Nanobody replacements at a helical site on interleukin-4

The target is interleukin-4 from Clupeocephala: MRTFLLLVLTLVPVSESKLKIDEILLMEIIQSVNGILNGKGEKMDLDQFIPDIYETGHYSKKTLCQAGMALKGKIPSRSHLQRQLNAYAAYTGTGNCSVSTSGECTMKEFLEKTKACCHYLYSAQRT

The starting binder is a nanobody (VHH) of 113 residues: DVQLVESGGGLVQPGGSLRLSCAASESAFSYNTMAWYRQGPGEQRELVAVIFSSGKIVYADSVKGRFTISRDNAKNMVYLLMSNLRPEDTAVYYCNRLGGTPWGQGTQVTVSS

Folding the sequences together gives this model.
Amino acid sequence: MRTFLLLVLTLVPVSESKLKIDEILLMEIIQSVNGILNGKGEKMDLDQFIPDIYETGHYSKKTLCQAGMALKGKIPSRSHLQRQLNAYAAYTGTGNCSVSTSGECTMKEFLEKTKACCHYLYSAQRT
Amino acid sequence: DVQLVESGGGLVQPGGSLRLSCAASESAFSYNTMAWYRQGPGEQRELVAVIFSSGKIVYADSVKGRFTISRDNAKNMVYLLMSNLRPEDTAVYYCNRLGGTPWGQGTQVTVSS
């Protein structure tokens, strides 16, 4: 009869699900994207082209990993946005993703969809 | 590409204090979310503390109120000040980017009378 309490303790990861680290990373990505788009944050060429990894409209942790991969070589590796995307992918275990061959979009469109993906993931974790 | 050198471990009595240091080779250190992990004998590596690039800090419940993470971005250093140490804090301590690889060699902390 003591087994229910012990099973709950042994089956629940103690620290990581309670720390909300992935939610903090998503909010940091959103804030970095907002800063870029409003001109008050990191500077970026918003008119350059980038693979449109959001073409299918599907948002997932894997899609956000692909966003980080697509940005490599397009922005400085030391940018907050690049590092935050890399940290999210590594922390969530999606860091071995690939970018599929698809059409292109502008960097502005890409960043707006990246923010939308982050909002989607944030809402899904709270349910 | 990234080299991590942990130091400051040692043998300490229960209730004692230690300050761990982590030197990172990457020049863009301030842009990384950094973390301390520990691995006790026969255990999996567990997250102890996180310092985000924004400056936000998160601790594991087992160390909250006893451990303090900090960083010096000018020196590419991360620190873990450990106070009121207990035998269960005995582990090899590692620093890394959150979710990152590879690992450094770590620094041994042993809490024993």
């Amino acid at each position: 009869m003591r087994t229910f309490l012990l099973l709950v303790l042994t089956l629940v990861p103690v620290s990581e699900s309670k720390l909300k680290i992935d939610e903090i990373l998503l909010m940091e990505i959103i804030q970095s994207v907002n800063g870029i788009l409003n001109g008050k944050g990191e500077k970026m060429d918003l008119d350059q082209f980038i693979p449109d990894i959001y073409e299918t409209g599907h948002y997932s942790k894997k899609t956000l990993c692909q966003a980080g991969m697509a940005l490599k070589g397009k922005i400085p590796s030391r940018s907050h946005l690049q590092r935050q995307l890399n940290a999210y992918a590594a922390y969530t275990g999606t860091g071995n993703c690939s970018v599929s061959t698809s059409g292109e979009c502008t960097m502005k469109e890409f960043l707006e969809k990246t923010k939308a993906c982050c909002h989607y993931l944030y809402s899904a974790q709270r349910t | 590409d990234v080299q991590l050198v942990e130091s400051g471990g040692g043998l300490v009595q229960p209730g004692g204090s230690l300050r761990l240091s982590c030197a990172a080779s990457e020049s863009a250190f301030s842009y990384n979310t950094m973390a301390w992990y520990r691995q006790g004998p026969g255990e999996q590596r567990e997250l102890v503390a996180v310092i985000f690039s924004s400056g936000k800090i998160v601790y594991a419940d087992s160390v909250k109120g006893r451990f303090t993470i900090s960083r010096d971005n000018a020196k590419n250093m991360v620190y873990l000040l450990m106070s009121n140490l207990r035998p269960e804090d005995t582990a090899v301590y590692y620093c890394n980017r959150l979710g990152g690889t590879p690992w450094g060699q770590g620094t041994q902390v042993t809490v024993s009378s």

The site is mostly helical. One stretch of the target presents Ile21, Ile24 and Leu25 beside the acidic Glu28. Another presents His80, Arg83, Gln84, Ala87, Ala90 and Tyr91, with Arg78 and Ser79 in an adjoining loop. The binder's CDR1 faces the arginines, CDR2 covers the first stretch, and CDR3 reaches Tyr91. Numbering is sequential along each chain and follows no antibody scheme. All structures here are modeled, and the outcomes are predicted from them rather than measured. Each round makes replacements in the incumbent, the best design so far.

Round 1 makes Y31L and N32D in CDR1. Binder Tyr31 lies against target Arg78, Ser79, His80 and Arg83, and binder Asn32 hydrogen bonds to that last arginine. If these replacements are made, binding is predicted to be better, and both enter the incumbent. Leu31 keeps the tyrosine's contacts except Ser79, while Asp32 forms a salt bridge with target Arg83. Pairing an acid with this basic patch is a plausible reason, though the two effects are not separated.

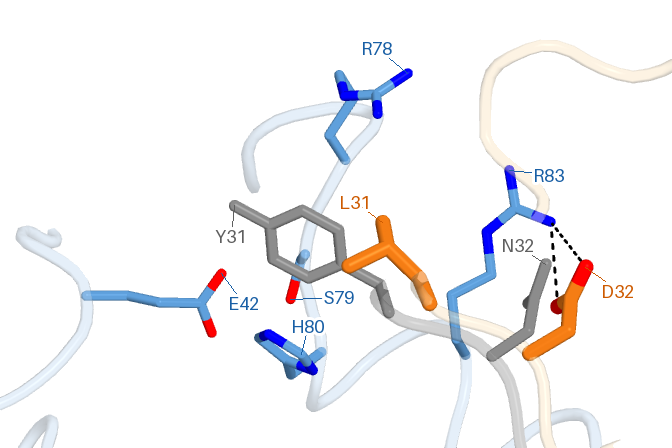
Y31L and N32D near target Arg78, Ser79, His80 and Arg83, with old side chains gray, new ones orange and target residues blue. Here and below, any dashes link polar atoms that lie close in one sampled model; only those that persist from model to model count as bonds in the text.

Round 2 combines D32T with G99S in CDR3. Binder Asp32 holds the salt bridge, and Gly99 only grazes target Ala90 and Tyr91. Computed against the incumbent, the outcome is strongly negative for binding. The binder adopts a different pose, with Thr32 just reaching target His80 and Ser99 brushing target Ile21, Leu25 and Ala87. Losing the charge pair may unseat CDR1, but the serine could also contribute.

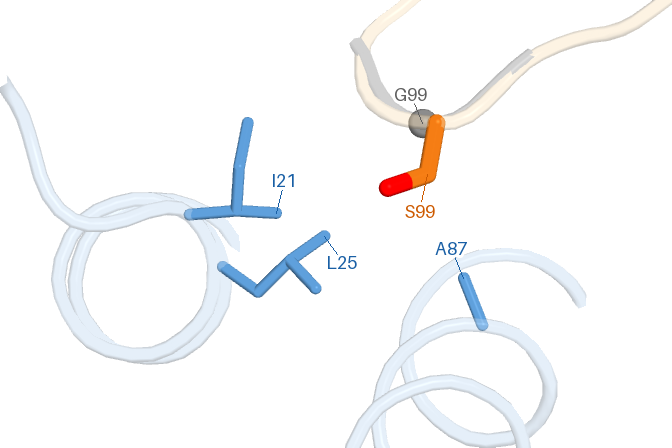
G99S near target Ile21, Leu25 and Ala87, with the old binder laid onto the new pose.

Round 3 makes F52M in CDR2, where Phe52 rests on target Ile21, Ile24, Leu25 and Glu28. The variant's predicted affinity is decreased relative to the incumbent. Met52 keeps only Glu28, and the pose shifts. Binder Thr33 and Tyr37 pick up target Glu28 and Ile21 respectively, but binder Ser53 and Ser54 lose their hydrogen bonds to target Gln84 and Glu28. A flexible chain probably covers this hydrophobic patch less well than a broad, rigid ring.

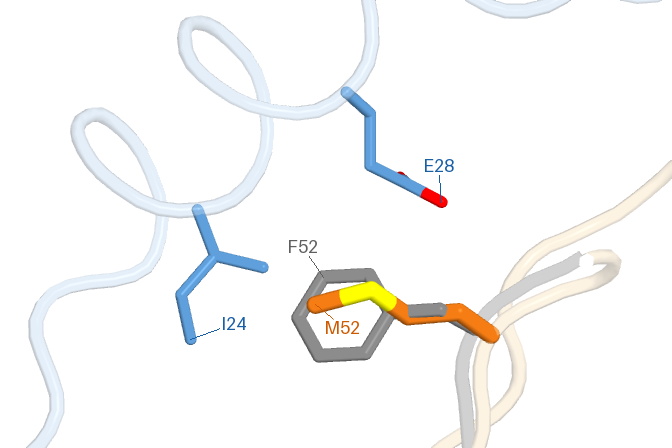
F52M near target Ile24 and Glu28, with the old binder laid onto the new pose.

Round 4 makes S54N in CDR2. Ser54 hydrogen bonds to target Glu28 through both backbone and side chain. The modeled interaction between the target and this variant suffers. Asn54 hardly reaches the glutamate, binder Ser53 switches from target Gln84 to Glu28, and binder Val58 settles against target Ile21. The short hydroxyl likely fits the carboxylate at a spacing that the longer amide cannot match.

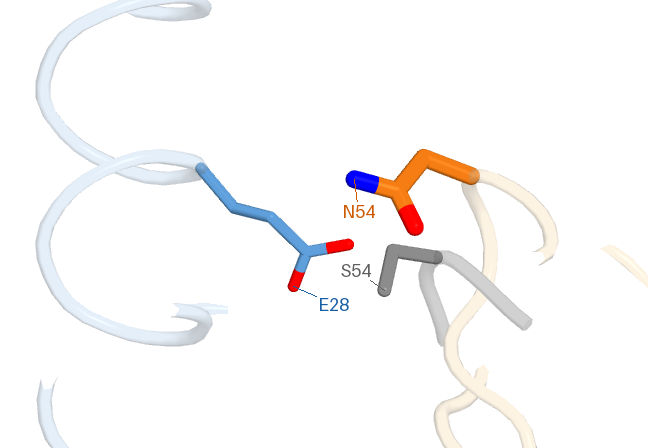
S54N beside target Glu28.

Round 5 makes A28D in CDR1, where Ala28 has only slight contact with target Arg78 and Arg83. With A28D, the predicted association seems to improve, and the replacement joins Y31L and N32D in the incumbent. Binder Asp28 forms a salt bridge with Arg78 and a backbone hydrogen bond to Arg83, although binder Leu31 loses its packing against the latter. The likely gain is that both target arginines now have an acidic partner.

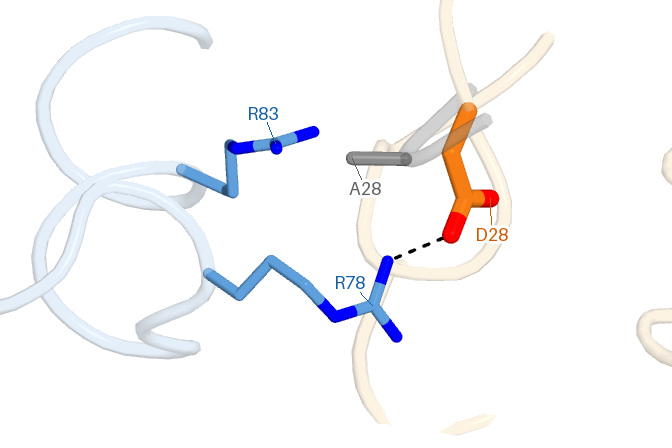
A28D beside target Arg78 and Arg83.

Round 6 makes S54N in the new incumbent, whose Ser54 holds target Glu28 as before. If S54N is made here, binding is expected to be poorer. This time Asn54 keeps the packing and the backbone hydrogen bond, but the side-chain bond is gone. That loss is common to both backgrounds, which suggests that the serine hydroxyl itself matters.

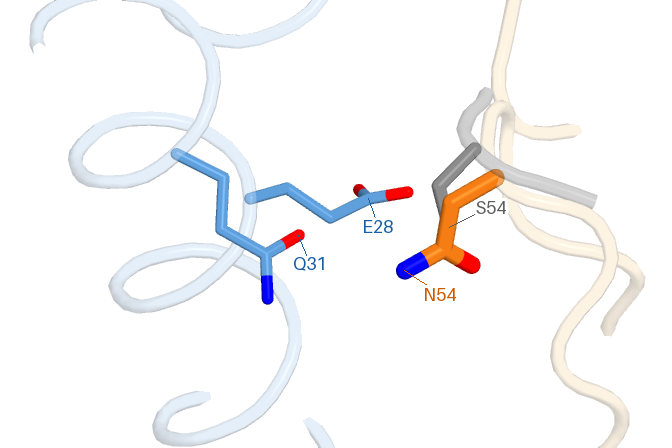
S54N near target Glu28 and Gln31.

Round 7 makes V58L in CDR2, where Val58 skims target Ile21 and Ile24. Computed against the incumbent, the outcome is about flat for binding, so valine stays. Leu58 packs against both isoleucines, and binder Ser53 gains a hydrogen bond to target Glu28. The contacts do not explain why these additions bring no benefit.

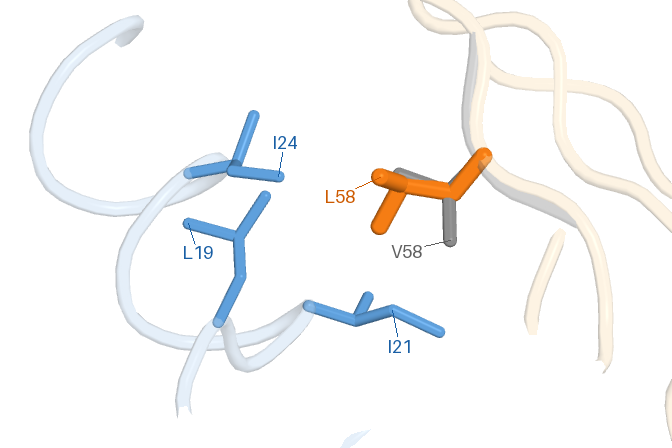
V58L near target Leu19, Ile21 and Ile24, with the old binder laid onto the new pose.

Round 8 combines D32G and F52I. Binder Asp32 pairs with target Arg83, while Phe52 covers the target's hydrophobic patch and Glu28. The variant's predicted affinity falls far below the incumbent's. No reliable pose emerges, so new contacts cannot be assigned. Removing both a charge and a ring may weaken two anchors at once, but the share of each is unknown.

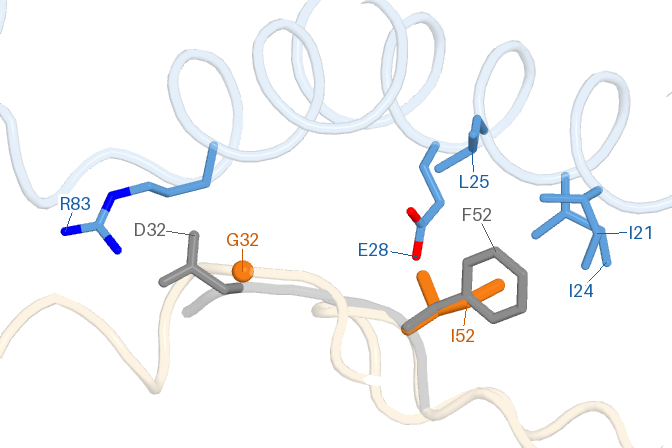
D32G and F52I with target Ile21, Ile24, Leu25, Glu28 and Arg83, the variant laid onto the earlier pose.

Round 9 makes F52R, putting a positive charge where the ring meets target Ile21, Ile24, Leu25 and Glu28. The modeled interaction suffers greatly. Arg52 gains a salt bridge to target Glu28 and a hydrogen bond to target Gln31, but leaves the hydrophobic residues. The pose shifts, giving binder Thr33 and Leu98 new contacts while binder Asp28, Ser53 and Ser54 lose hydrogen bonds. The new charge pair apparently cannot repay the lost nonpolar packing and the disturbance around it.

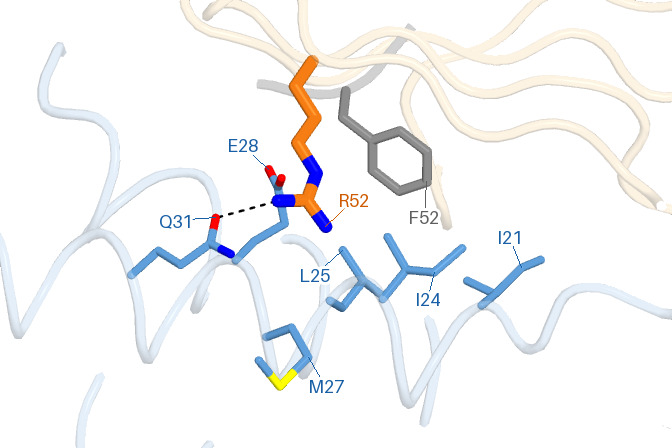
F52R among target Ile21, Ile24, Leu25, Glu28 and Gln31.

Round 10 makes V58Y, again replacing the valine that lightly touches target Ile21 and Ile24. With V58Y, the predicted association seems to hold, and the incumbent is retained. Tyr58 leans on Ile21, while binder Asp28 loses its backbone bond to target Arg83. Since leucine is also neutral, this position is probably peripheral to the interface.

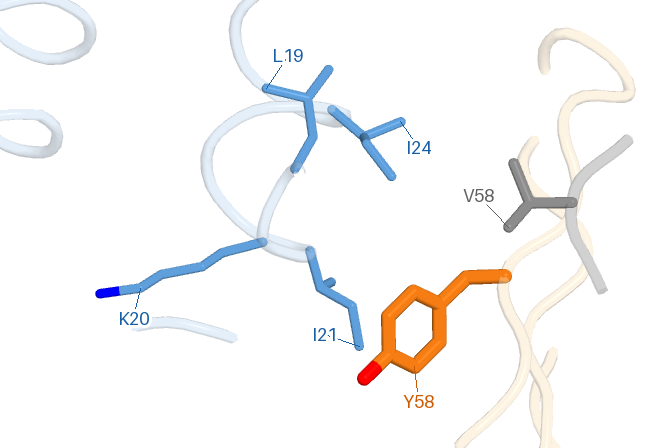
V58Y near target Leu19, Lys20, Ile21 and Ile24.

Round 11 combines L31V and S53P. Binder Leu31 lies against target Arg78 and His80, and Ser53 hydrogen bonds to target His80 and Gln84. If both are made, binding is predicted to be poorer. Val31 keeps the leucine's partners and adds target Arg83, but Pro53 only brushes target Glu28 and His80. Binder Ser54 loses its packing and backbone bond to Glu28, and binder Asp28 loses its backbone bond too. Proline lacks a hydroxyl and constrains the loop, making it a reasonable suspect, though it is not tested alone.

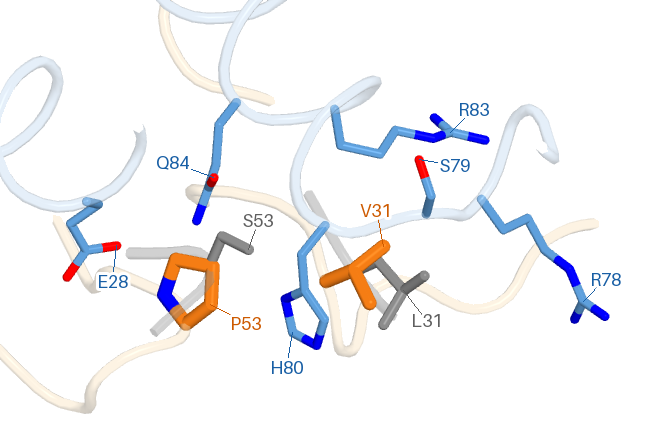
L31V and S53P near target Glu28, Arg78, His80, Arg83 and Gln84.

Round 12 combines V50A in CDR2 with L98K in CDR3. Val50 has marginal contact with target Ile21, and Leu98 sits against target Leu25 and Tyr91. Computed against the incumbent, the outcome is strongly negative for binding. The variant cannot be placed with confidence. Lysine may be unwelcome among nonpolar neighbors, or alanine may leave CDR2 less well supported.

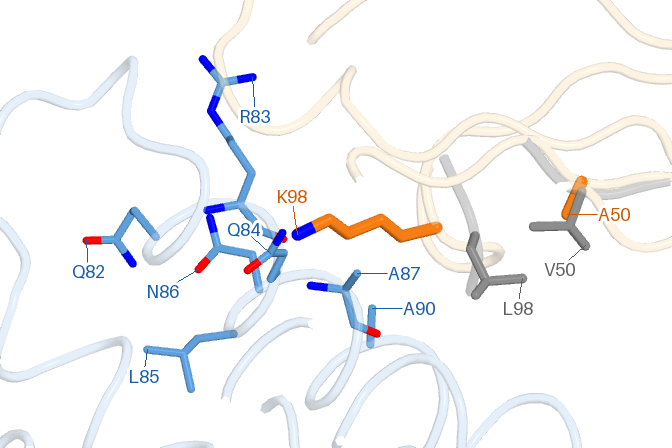
V50A and L98K with target Arg83, Gln84, Ala87 and Ala90, the variant laid onto the earlier pose.

Round 13 makes D28G. Binder Asp28 has a salt bridge to target Arg78 and a backbone bond to Arg83. The variant's computed affinity is decreased relative to the incumbent. Gly28 only grazes Arg83, although binder Leu31 regains its packing there. Both alanine and glycine trail aspartate, while round 10 loses the backbone bond without evident cost, so the charge probably supplies the advantage.

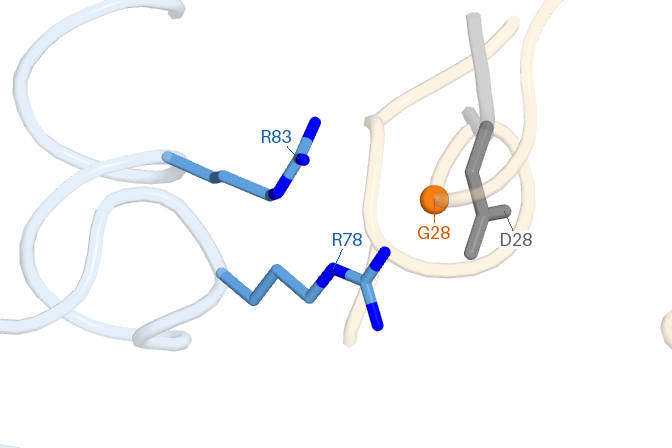
D28G beside target Arg78 and Arg83.

Round 14 combines F52Q and L98M. Binder Phe52 covers the hydrophobic patch and target Glu28, and Leu98 spans target Leu25 and Tyr91. The predicted interaction suffers severely. In a shifted pose, Gln52 retains only Glu28, while Met98 leaves Tyr91 and lies on target Ile21, Ile24 and Leu25. Binder Leu31, Thr33 and Val50 gain contacts, but Asp28 and Ser54 lose hydrogen bonds. The retreat of position 52 resembles rounds 3 and 9, although L98M may add to the cost.

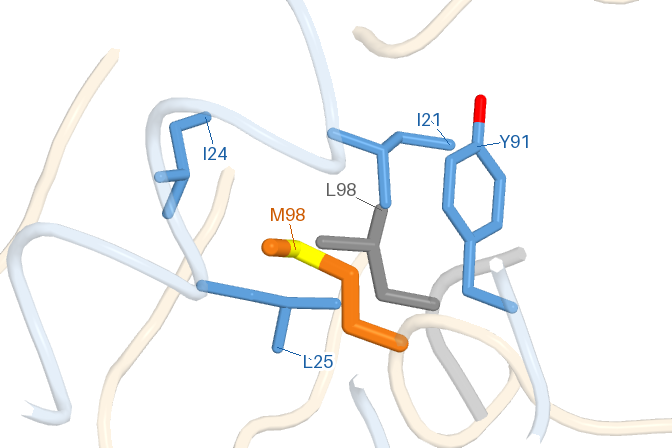
L98M near target Ile21, Ile24, Leu25 and Tyr91.

Round 15 makes F29M in CDR1, where Phe29 scarcely meets target Arg83. With F29M, the modeled association seems to hold, and phenylalanine stays. Met29 makes no consistent contact with the target, suggesting that this side chain contributes little directly.

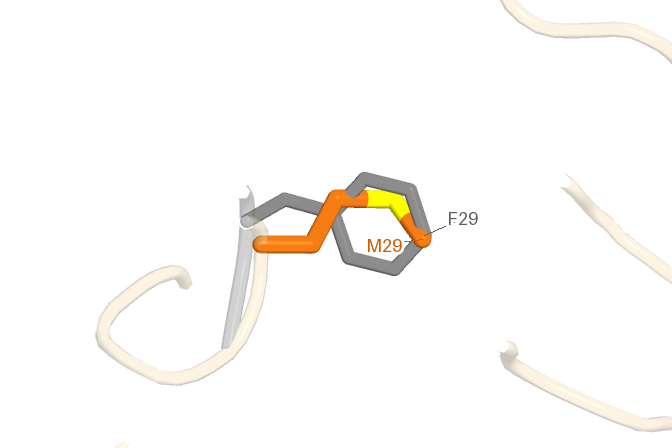
F29M, with the old binder laid onto the new pose and no target residue close enough to draw.

Round 16 makes G99H, replacing the glycine that skims target Ala90 and Tyr91. If G99H is made, binding is expected to be comparable, so the incumbent stands. His99 packs against both residues and hydrogen bonds to target Glu16 and the backbone of Tyr91. The contacts alone do not explain the flat result, though the cost of stripping water from polar groups may offset them.

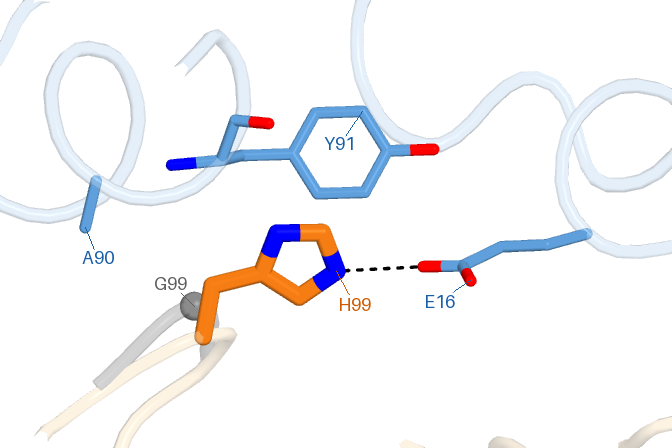
G99H near target Glu16, Ala90 and Tyr91.

The best design overall carries A28D, Y31L and N32D, has a confidently modeled interface, and is predicted to bind far better than the start: DVQLVESGGGLVQPGGSLRLSCAASESDFSLDTMAWYRQGPGEQRELVAVIFSSGKIVYADSVKGRFTISRDNAKNMVYLLMSNLRPEDTAVYYCNRLGGTPWGQGTQVTVSS

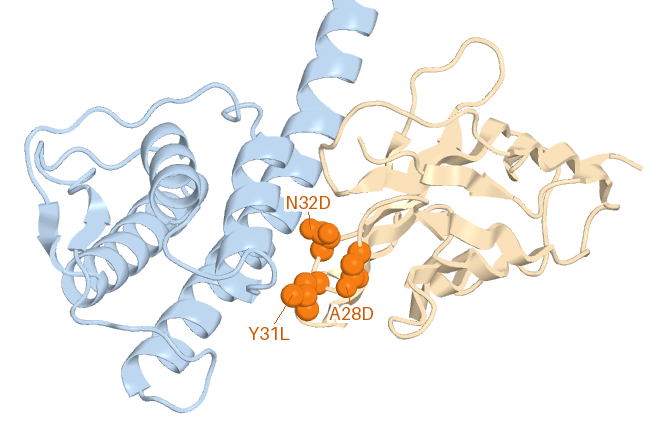
The whole final complex, with the target pale blue, the binder pale orange and the side chains changed by A28D, Y31L and N32D as orange spheres.

The predictions favor an acidic CDR1 facing the target's basic patch, with binder Asp28 paired to target Arg78, binder Asp32 paired to target Arg83, and Leu31 packed alongside them. The evidence is cleanest for Asp28, since positions 31 and 32 change only in combinations. In CDR2 they favor the aromatic Phe52 on target Ile21, Ile24 and Leu25, followed by small hydroxyl side chains: Ser54 for target Glu28 and, less certainly, Ser53 for target His80 and Gln84. In CDR3 they support keeping the nonpolar Leu98 against target Leu25 and Tyr91, again on the evidence of paired replacements.

The predictions disfavor removing either aspartate, trading the ring at binder position 52 for a flexible or charged chain, and putting an amide at 54. Proline at 53 and lysine at 98 warrant caution. Binder positions 29, 58 and 99 tolerate the replacements tried, but the extra contacts at 58 and 99 bring no clear gain in predicted binding.